The target was a protein-tyrosine-phosphatase from Reichenbachiella.

Target sequence: MFDWLKPKTNFLEVDLHSHLIPNIDDGVKSWKESLEIIHQLSLMGYKKLITTPHIIQNYYPNKPSDIREKVTELNARVLEEGIPLVVEAGAEYFIDEHFANQVETEEELLTFGDGHILVETPFMNKPLFLEDIIFKLQSRGLKPILAHPERYTYLHDNLELLHSLSTLGLFMQVNISSLTGYYSKEAKKFAKRLIETGNVHFLASDIHNHKHLAEVQKAIKSQLFQKCRQLNLHNSSLY

Starting minibinder sequence: SLRRLIKLVWQKDLKSWLLYKRLHGDGGDAADDDGLSHEEAAAINARLTREIDALAVRVAAARARVEEELRRQ

The predicted pose of the binder on its target:
């Protein structure tokens, strides 16, 4: 049997983390590359993608209006290709000074689904005021999702901090490719811990290119991914 | 001033993020696109690892100074 059997092993219909707008960040470099990846995601059973370019004021200074415009273009191209999938605009916000000011001043933030906002931190250190920023986002009625916490080395030796973040009601999105150790053995080990402690609310691809797509396709076949069918994942709430 | 210390910590956080992403290849690219030898790629990775470790120490020290200054208020 051929590629038509592979979507049957995936149980996720919504992907909430990807970099599929060309030339806006460190993701895809062309519409061709984007559409090729999206076509493969459709064959895997995905029906909706939320694409989440980086927003980092001093490096990827993307604005919500520009991202929405590019997603409108992407959806037109997806439709033209006959791919039965829709794309929603989102962002992956780096927690920095500019973001903290946006949260404090109630400036517009690009959300997706029912008020969700995807945020990331440095990998090797906890950013200043992390808990306060999360609390302020929640006070605005938003639902922050911490991107790929299993990749944050500062969490690997600080389970007290993990517990504190969980107690705040922070949603957690694990990268699918962490389940096979693509990023590191430590990230895989921590992803297992998040699963075991009930701290996984979303699984997502975080695809930037064809190499990432291939690693996600491999990880979906893994025993650890298939065990995630037993979790109460929130992916479907993002329709 | 406290504001200046905070800005320094935030700036180092971005550098830390960039170095980590280069080390782990999130944009996909190993340094091998340029025909680097195995020894050259290993040397680059070792240097990036040392830079990341050194930066993490400096960020932790700067963070401790910021937290101490906030308590003095």
């Amino acid at each position: 049997m051929f590629d038509w059997l592979k979507p049957k092993t995936n149980f996720l219909e919504v992907d909430l983390h990807s970099h599929l707008i060309p030339n806006i960040d460190d993701g895809v470099k062309s519409w061709k590359e984007s559409l090729e990846i999206i076509h493969q995601l459709s064959l895997m059973g995905y029906k909706k993608l939320i694409t989440t370019p980086h927003i980092i004021q001093n490096y990827y200074p993307n604005k919500p209006s520009d991202i929405r415009e590019k997603v409108t273009e992407l959806n037109a191209r997806v439709l033209e290709e006959g791919i039965p999938l829709v794309v929603e605009a989102g962002a992956e916000y780096f927690i920095d000074e500019h973001f903290a000011n946006q949260v404090e001043t109630e400036e517009e933030l690009l959300t997706f689904g029912d008020g969700h906002i995807l945020v990331e931190t440095p990998f090797m250190n906890k950013p200043l005021f992390l808990e306060d920023i999360i609390f302020k986002l929640q006070s605005r009625g938003l639902k922050p999702i911490l991107a790929h916490p299993e990749r944050y080395t500062y969490l690997h030796d600080n389970l007290e901090l993990l517990h504190s973040l969980s107690t705040l009601g922070l949603f957690m999105q694990v990268n699918i490719s962490s389940l096979t150790g693509y990023y590191s053995k430590e990230a895989k080990k921590f992803a297992k811990r998040l699963i075991e402690t009930g701290n996984v609310h979303f699984l997502a691809s975080d695809i930037h290119n064809h190499k990432h797509l291939a690693e996600v396709q491999k990880a979906i076949k893994s025993q650890l991914f298939q065990k995630c069918r037993q979790l109460n994942l929130h992916n479907s709430s993002l329709y | 001033s406290l504001r200046r210390l905070i800005k320094l910590v935030w700036q180092k956080d971005l550098k830390s993020w960039l170095l980590y992403k280069r080390l782990h290849g999130d944009g996909g690219d190993a340094a091998d696109d340029d025909g680097l030898s195995h020894e050259e790629a290993a040397a680059i990775n070792a240097r990036l690892t040392r830079e990341i470790d050194a930066l993490a120490v400096r960020v932790a020290a700067a963070r401790a100074r910021v937290e101490e200054e906030l308590r003095r208020q």

All structures and binding effects described here were computed with a model, and none was measured.

## Step 1: S16Q

The mutation S16Q, in the binder's first helix, made predicted binding stronger, and the variant became the current lead. Ser16 had formed a hydrogen bond to the target's loop residue Asn125, and Gln16 kept the same partner. An amide can both donate and accept hydrogen bonds and may have met Asn125 at a better distance, but the contacts alone did not explain the gain.

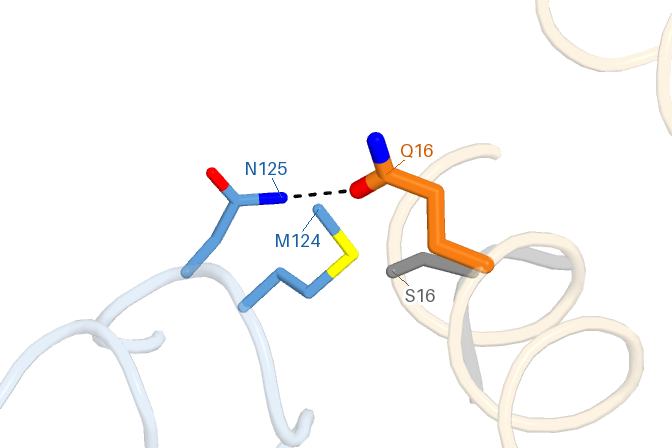
S16Q beside target Met124 and Asn125, with the old side chain in gray, the new one in orange and target residues in blue. In every panel, a dashed line is a polar contact in that particular model; only those that persist from model to model count as bonds in the text.

## Step 2: D13N

Removing a charge from helix 1 with D13N left predicted binding about the same, and the mutation was not kept. Asn13 lay against target Pro122 as the similarly shaped aspartate had, suggesting that this contact needed no charge. Binder Trp10 lost its contact with target Phe129 at no evident cost.

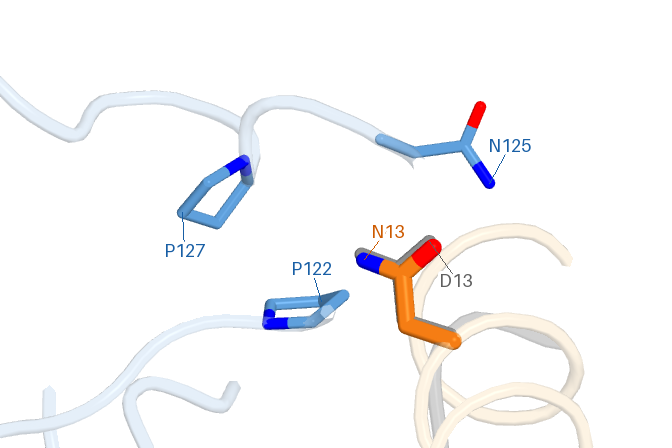
D13N with target Pro122, Asn125 and Pro127.

## Step 3: L18I, L36H and A62L

The combination of L18I, L36H and A62L was level with the current lead by the score and was set aside. In helix 1, isoleucine preserved the hydrophobic contact of Leu18 with target Tyr59, while neighboring Trp17 added contacts with target Tyr59 and Tyr60. Binder positions 36, in a loop, and 62, in helix 3, had no lasting contact with the target before or after.

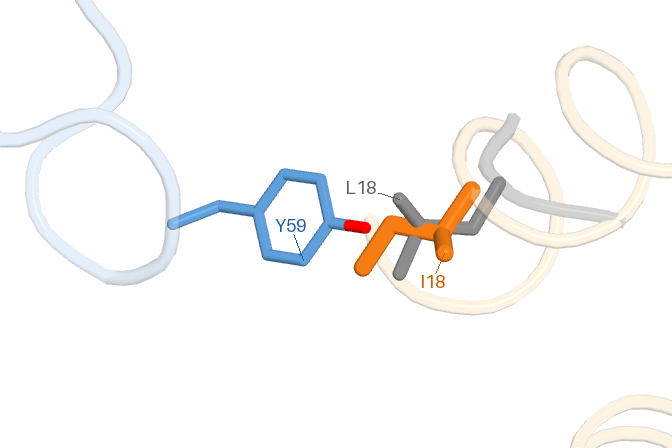
L18I next to target Tyr59.

## Step 4: D13E

D13E made no appreciable difference to predicted binding, so Asp13 stayed. The longer acid still rested on target Pro122. Binder Leu14 gained a contact with target Ile56, without apparent benefit.

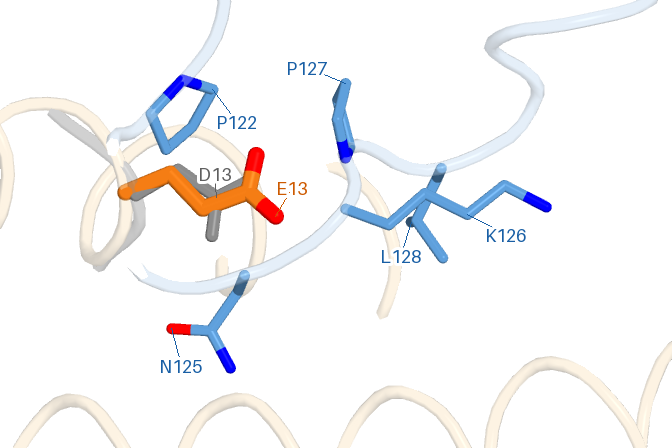
D13E among target Pro122, Asn125, Lys126, Pro127 and Leu128.

## Step 5: K7H, V9I and W10S

With K7H, V9I and W10S together in helix 1, predicted binding was essentially unchanged, and the current lead stood. The salt bridge from Lys7 to target Glu97 became a hydrogen bond from histidine, and Ile9 took over the valine's contact with target Leu128. Trp10 had spread across target Asp96, Glu97, Ala100, Leu128 and Phe129, whereas serine only grazed Glu97.

Losing so large a ring might have been expected to hurt. New contacts from binder Ile6, Leu14 and Tyr20 to target Glu97, Ile56 and Thr153, respectively, may have compensated, or the ring may have contributed less than its size implied.

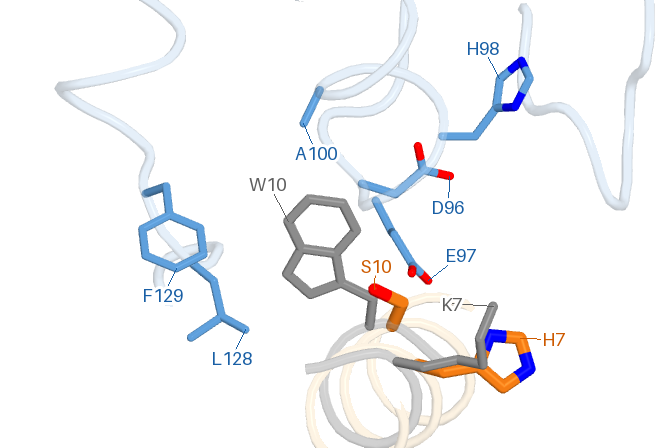
W10S and K7H near target Asp96, Glu97, Ala100, Leu128 and Phe129.

## Step 6: Q16K

Predicted binding was weaker with Q16K, which was dropped. Lysine lay along target Met124 and Asn125 without forming the glutamine's hydrogen bond. Binder Lys21 also lost contact with target Phe123, although binder Lys7, Leu14 and Val59 gained packing. A long, positively charged side chain probably suited this stretch of the target loop less well than a neutral amide.

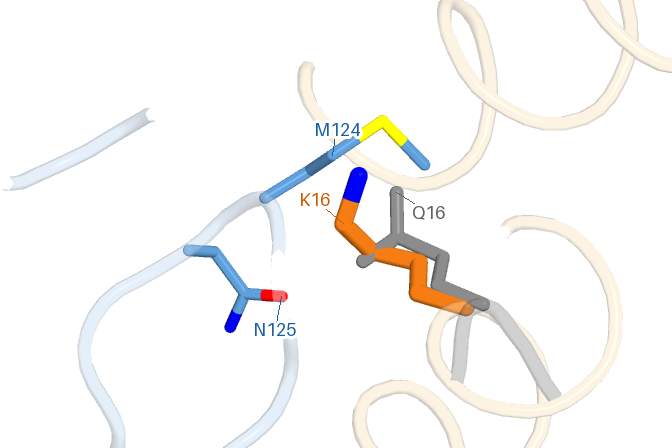
Q16K alongside target Met124 and Asn125.

## Step 7: D13M, D26Q and D33W

A variant carrying D13M, D26Q and D33W was neither superior nor inferior by the score and was not carried forward. Met13 reached target Pro127 as well as Pro122, while Trp33, in helix 2, found no steady partner.

The binder's loop residue Asp26 had made a salt bridge with target Arg151 and a backbone hydrogen bond to target His212, but it also sat near the like charge of target Asp206. Gln26 instead hydrogen-bonded to Arg151 and touched target Tyr183. Lost attraction and relieved repulsion may have balanced out, though the accompanying mutations left this uncertain.

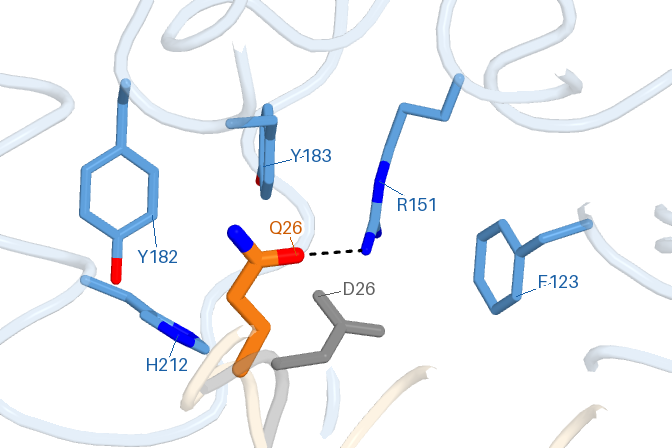
D26Q with target Arg151, Tyr183 and His212 among the surrounding residues.

## Step 8: V9K, L14F and Q16F

Together, V9K, L14F and Q16F made predicted binding far weaker, and all were discarded. Lys9 kept the contact with target Leu128 and added a hydrogen bond to the backbone of target Lys126. Phe14 touched target Ile56 and Tyr59 in addition to the leucine's partner, Phe94. Phe16 leaned on target Met124 but lost the hydrogen bond to Asn125.

A bulky ring in place of the amide at position 16 was a plausible cause, given the result with lysine, but no mutation was tested alone. The added contacts did not translate into a better prediction.

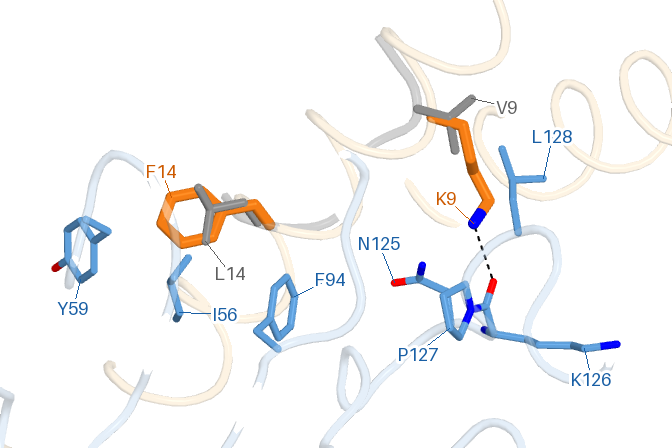
L14F and V9K with target Ile56, Tyr59, Phe94, Lys126 and Leu128.

## Step 9: Q16N, Y20N and D26E

The variant with Q16N, Y20N and D26E was superior by the score and became the current lead. The shorter Asn16 gave up the hydrogen bond to target Asn125 and only brushed that residue and Met124. Asn20, also in helix 1, retained the tyrosine's contacts with target Phe123 and Met124. Glu26 kept the salt bridge to target Arg151 and was no longer close to target Asp206.

Elsewhere, binder Leu14 met target Ile56, and Thr49 in helix 3 settled against Met124 and made a backbone hydrogen bond to Asn125. Smaller side chains on helix 1 may have let helix 3 approach the target loop, but this step alone could not assign the credit.

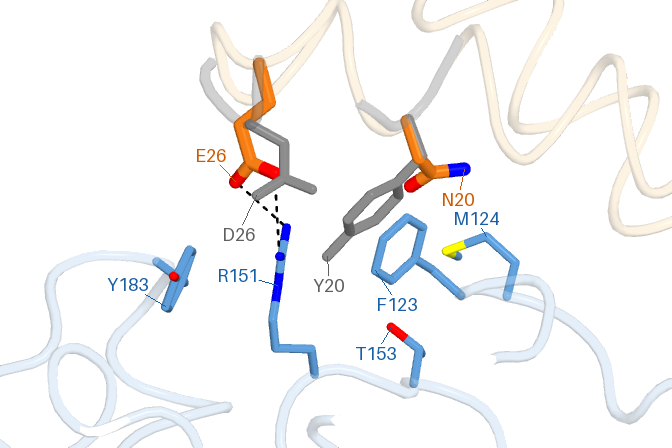
D26E and Y20N near target Phe123, Met124, Arg151, Thr153 and Tyr183.

## Step 10: E26D

The reversal E26D left predicted binding much as it was, and Glu26 remained in the current lead. Aspartate also paired with target Arg151, although it again lay near target Asp206. That proximity evidently mattered little, so D26E was unlikely to account for the preceding gain.

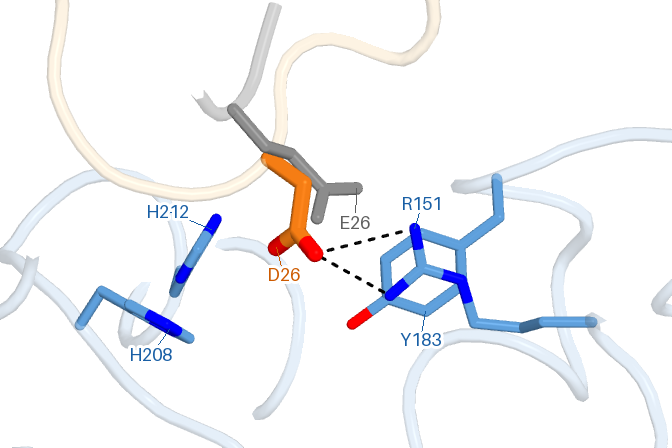
E26D with target Arg151, Tyr183, His208 and His212.

## Step 11: I6V

By the score, I6V was comparable to the current lead, which kept Ile6. Near the start of helix 1, valine covered target Leu128 and Phe129 just as isoleucine had. Either branched side chain seemed sufficient for this hydrophobic patch.

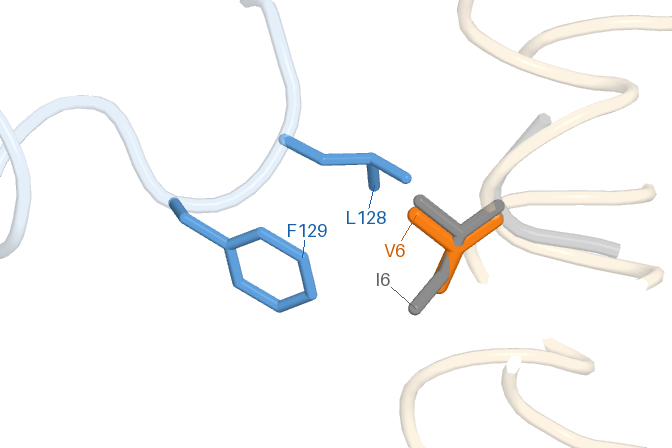
I6V against target Leu128 and Phe129.

## Step 12: N20Y

Restoring tyrosine with N20Y gave stronger predicted binding, and this variant took over as the current lead. Both residues contacted target Phe123 and Met124, but an aromatic ring presumably offered these nonpolar side chains a broader surface than a small amide did. Binder Leu14 also gained a contact with target Asn58.

Since tyrosine was preferred here and the two acids at position 26 were interchangeable, Q16N emerged as the likeliest source of the gain in step 9.

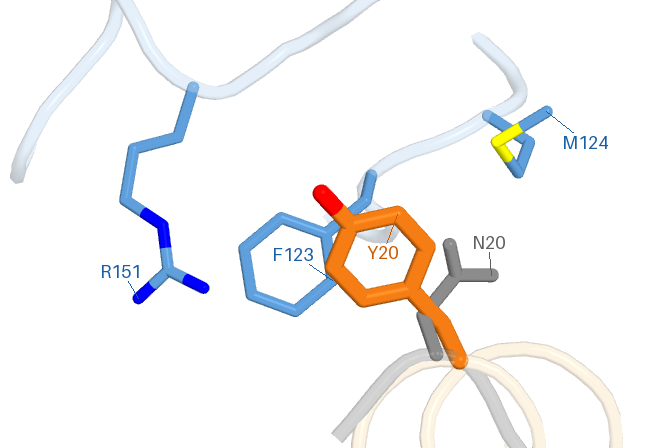
N20Y beside target Phe123, Met124 and Arg151.

## Step 13: T49Q

T49Q proved inferior by the score and was rejected. Gln49 still touched target Met124, but the backbone hydrogen bond to target Asn125 disappeared. So did a hydrogen bond from binder Asp53 to Asn125 and the contact between binder Leu14 and target Asn58. The compact threonine probably allowed helix 3 to sit where both hydrogen bonds could form.

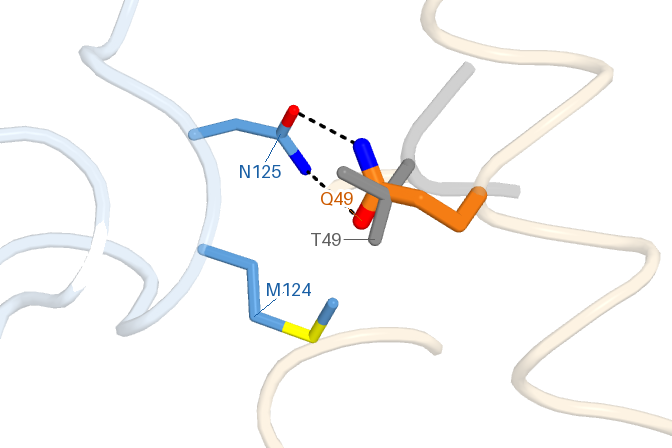
T49Q next to target Met124 and Asn125.

## Step 14: D13N, N16D and T49Q

Predicted binding became far weaker when D13N, N16D and T49Q were combined, and the current lead was retained. Asn13 touched target Phe94 as well as Pro122. Asp16 engaged the target much more closely than asparagine had, contacting Pro122 and Met124 and hydrogen-bonding to Asn125 and the backbone from Phe123 to Asn125. Gln49, however, lost the threonine's packing and backbone hydrogen bond and merely skimmed Asn125. Binder Ile6, Leu14 and Ile52 lost contact with target Phe129, Asn58 and Asn125, respectively.

D13N had been neutral in an earlier background and T49Q harmful alone, so the larger loss cast suspicion on N16D or on the combination. Burying a carboxylate strips it of water, a cost that the new hydrogen bonds may not have repaid.

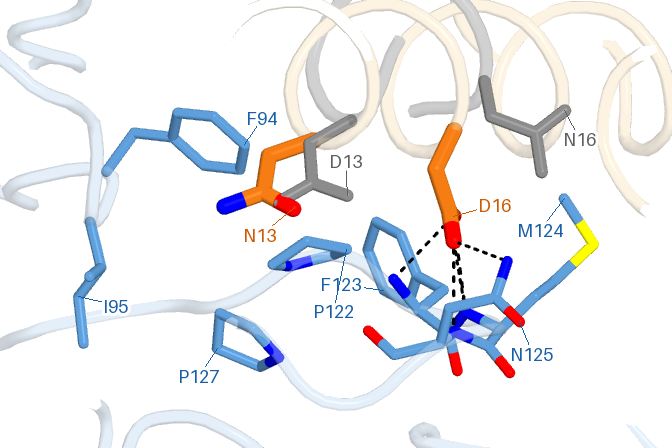
D13N and N16D with target Phe94, Pro122, Phe123, Met124 and Asn125.

## Step 15: L18I

On its own, L18I had no clear effect on predicted binding and was not adopted. Isoleucine again preserved the contact with target Tyr59, which binder Leu14 and Trp17 now touched too, while binder Arg63 lost its salt bridge to target Asp132. As in step 3, the site appeared to accept either isomer.

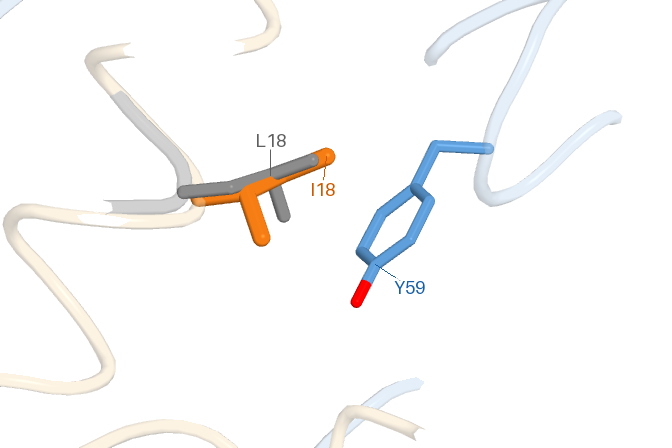
L18I and target Tyr59 in close-up.

## The final design

The best design was the lead from step 12. It differed from the starting sequence by S16N and D26E, and its predicted binding was far stronger, with a confidently modelled interface.

Final sequence: SLRRLIKLVWQKDLKNWLLYKRLHGEGGDAADDDGLSHEEAAAINARLTREIDALAVRVAAARARVEEELRRQ

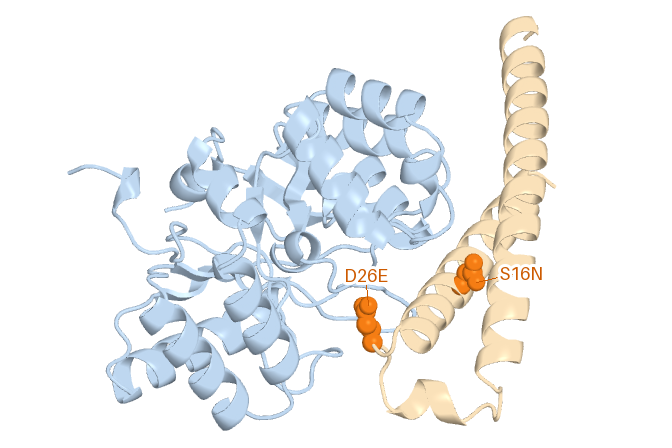
The final complex, with the target in pale blue, the binder in pale orange and the side chains changed by S16N and D26E as orange spheres.

The predictions favored a binder that held the target loop from Pro122 to Phe129 with helices 1 and 3. The clearest preferences lay around target Phe123, Met124 and Asn125: an aromatic tyrosine at binder position 20, a compact threonine at 49 and a neutral amide, probably best asparagine, at 16. With these in place, binder Thr49, Ile52 and Asp53 all reached Asn125.

Helix 1 supplied most of the remaining surface. Binder Trp17 lay among target His54, Ile56, Phe94, Glu120 and Phe123, and binder Lys21 paired with the target's Asp26, although neither position was varied. Aliphatic side chains at binder positions 6, 9, 14 and 18 covered largely hydrophobic patches, and conservative swaps were tolerated at 6 and 18. Either acid at binder position 26 served target Arg151, position 13 was permissive, and Trp10 was replaceable in the one combination tried.

The predictions disfavored lysine at binder position 16, asparagine in place of Tyr20, and glutamine at 49. Phenylalanine and aspartate at 16 were also suspect, though each appeared only alongside other mutations. Overall, the fit around target Met124 and Asn125 seemed to matter more to predicted binding than the simple addition of contacts.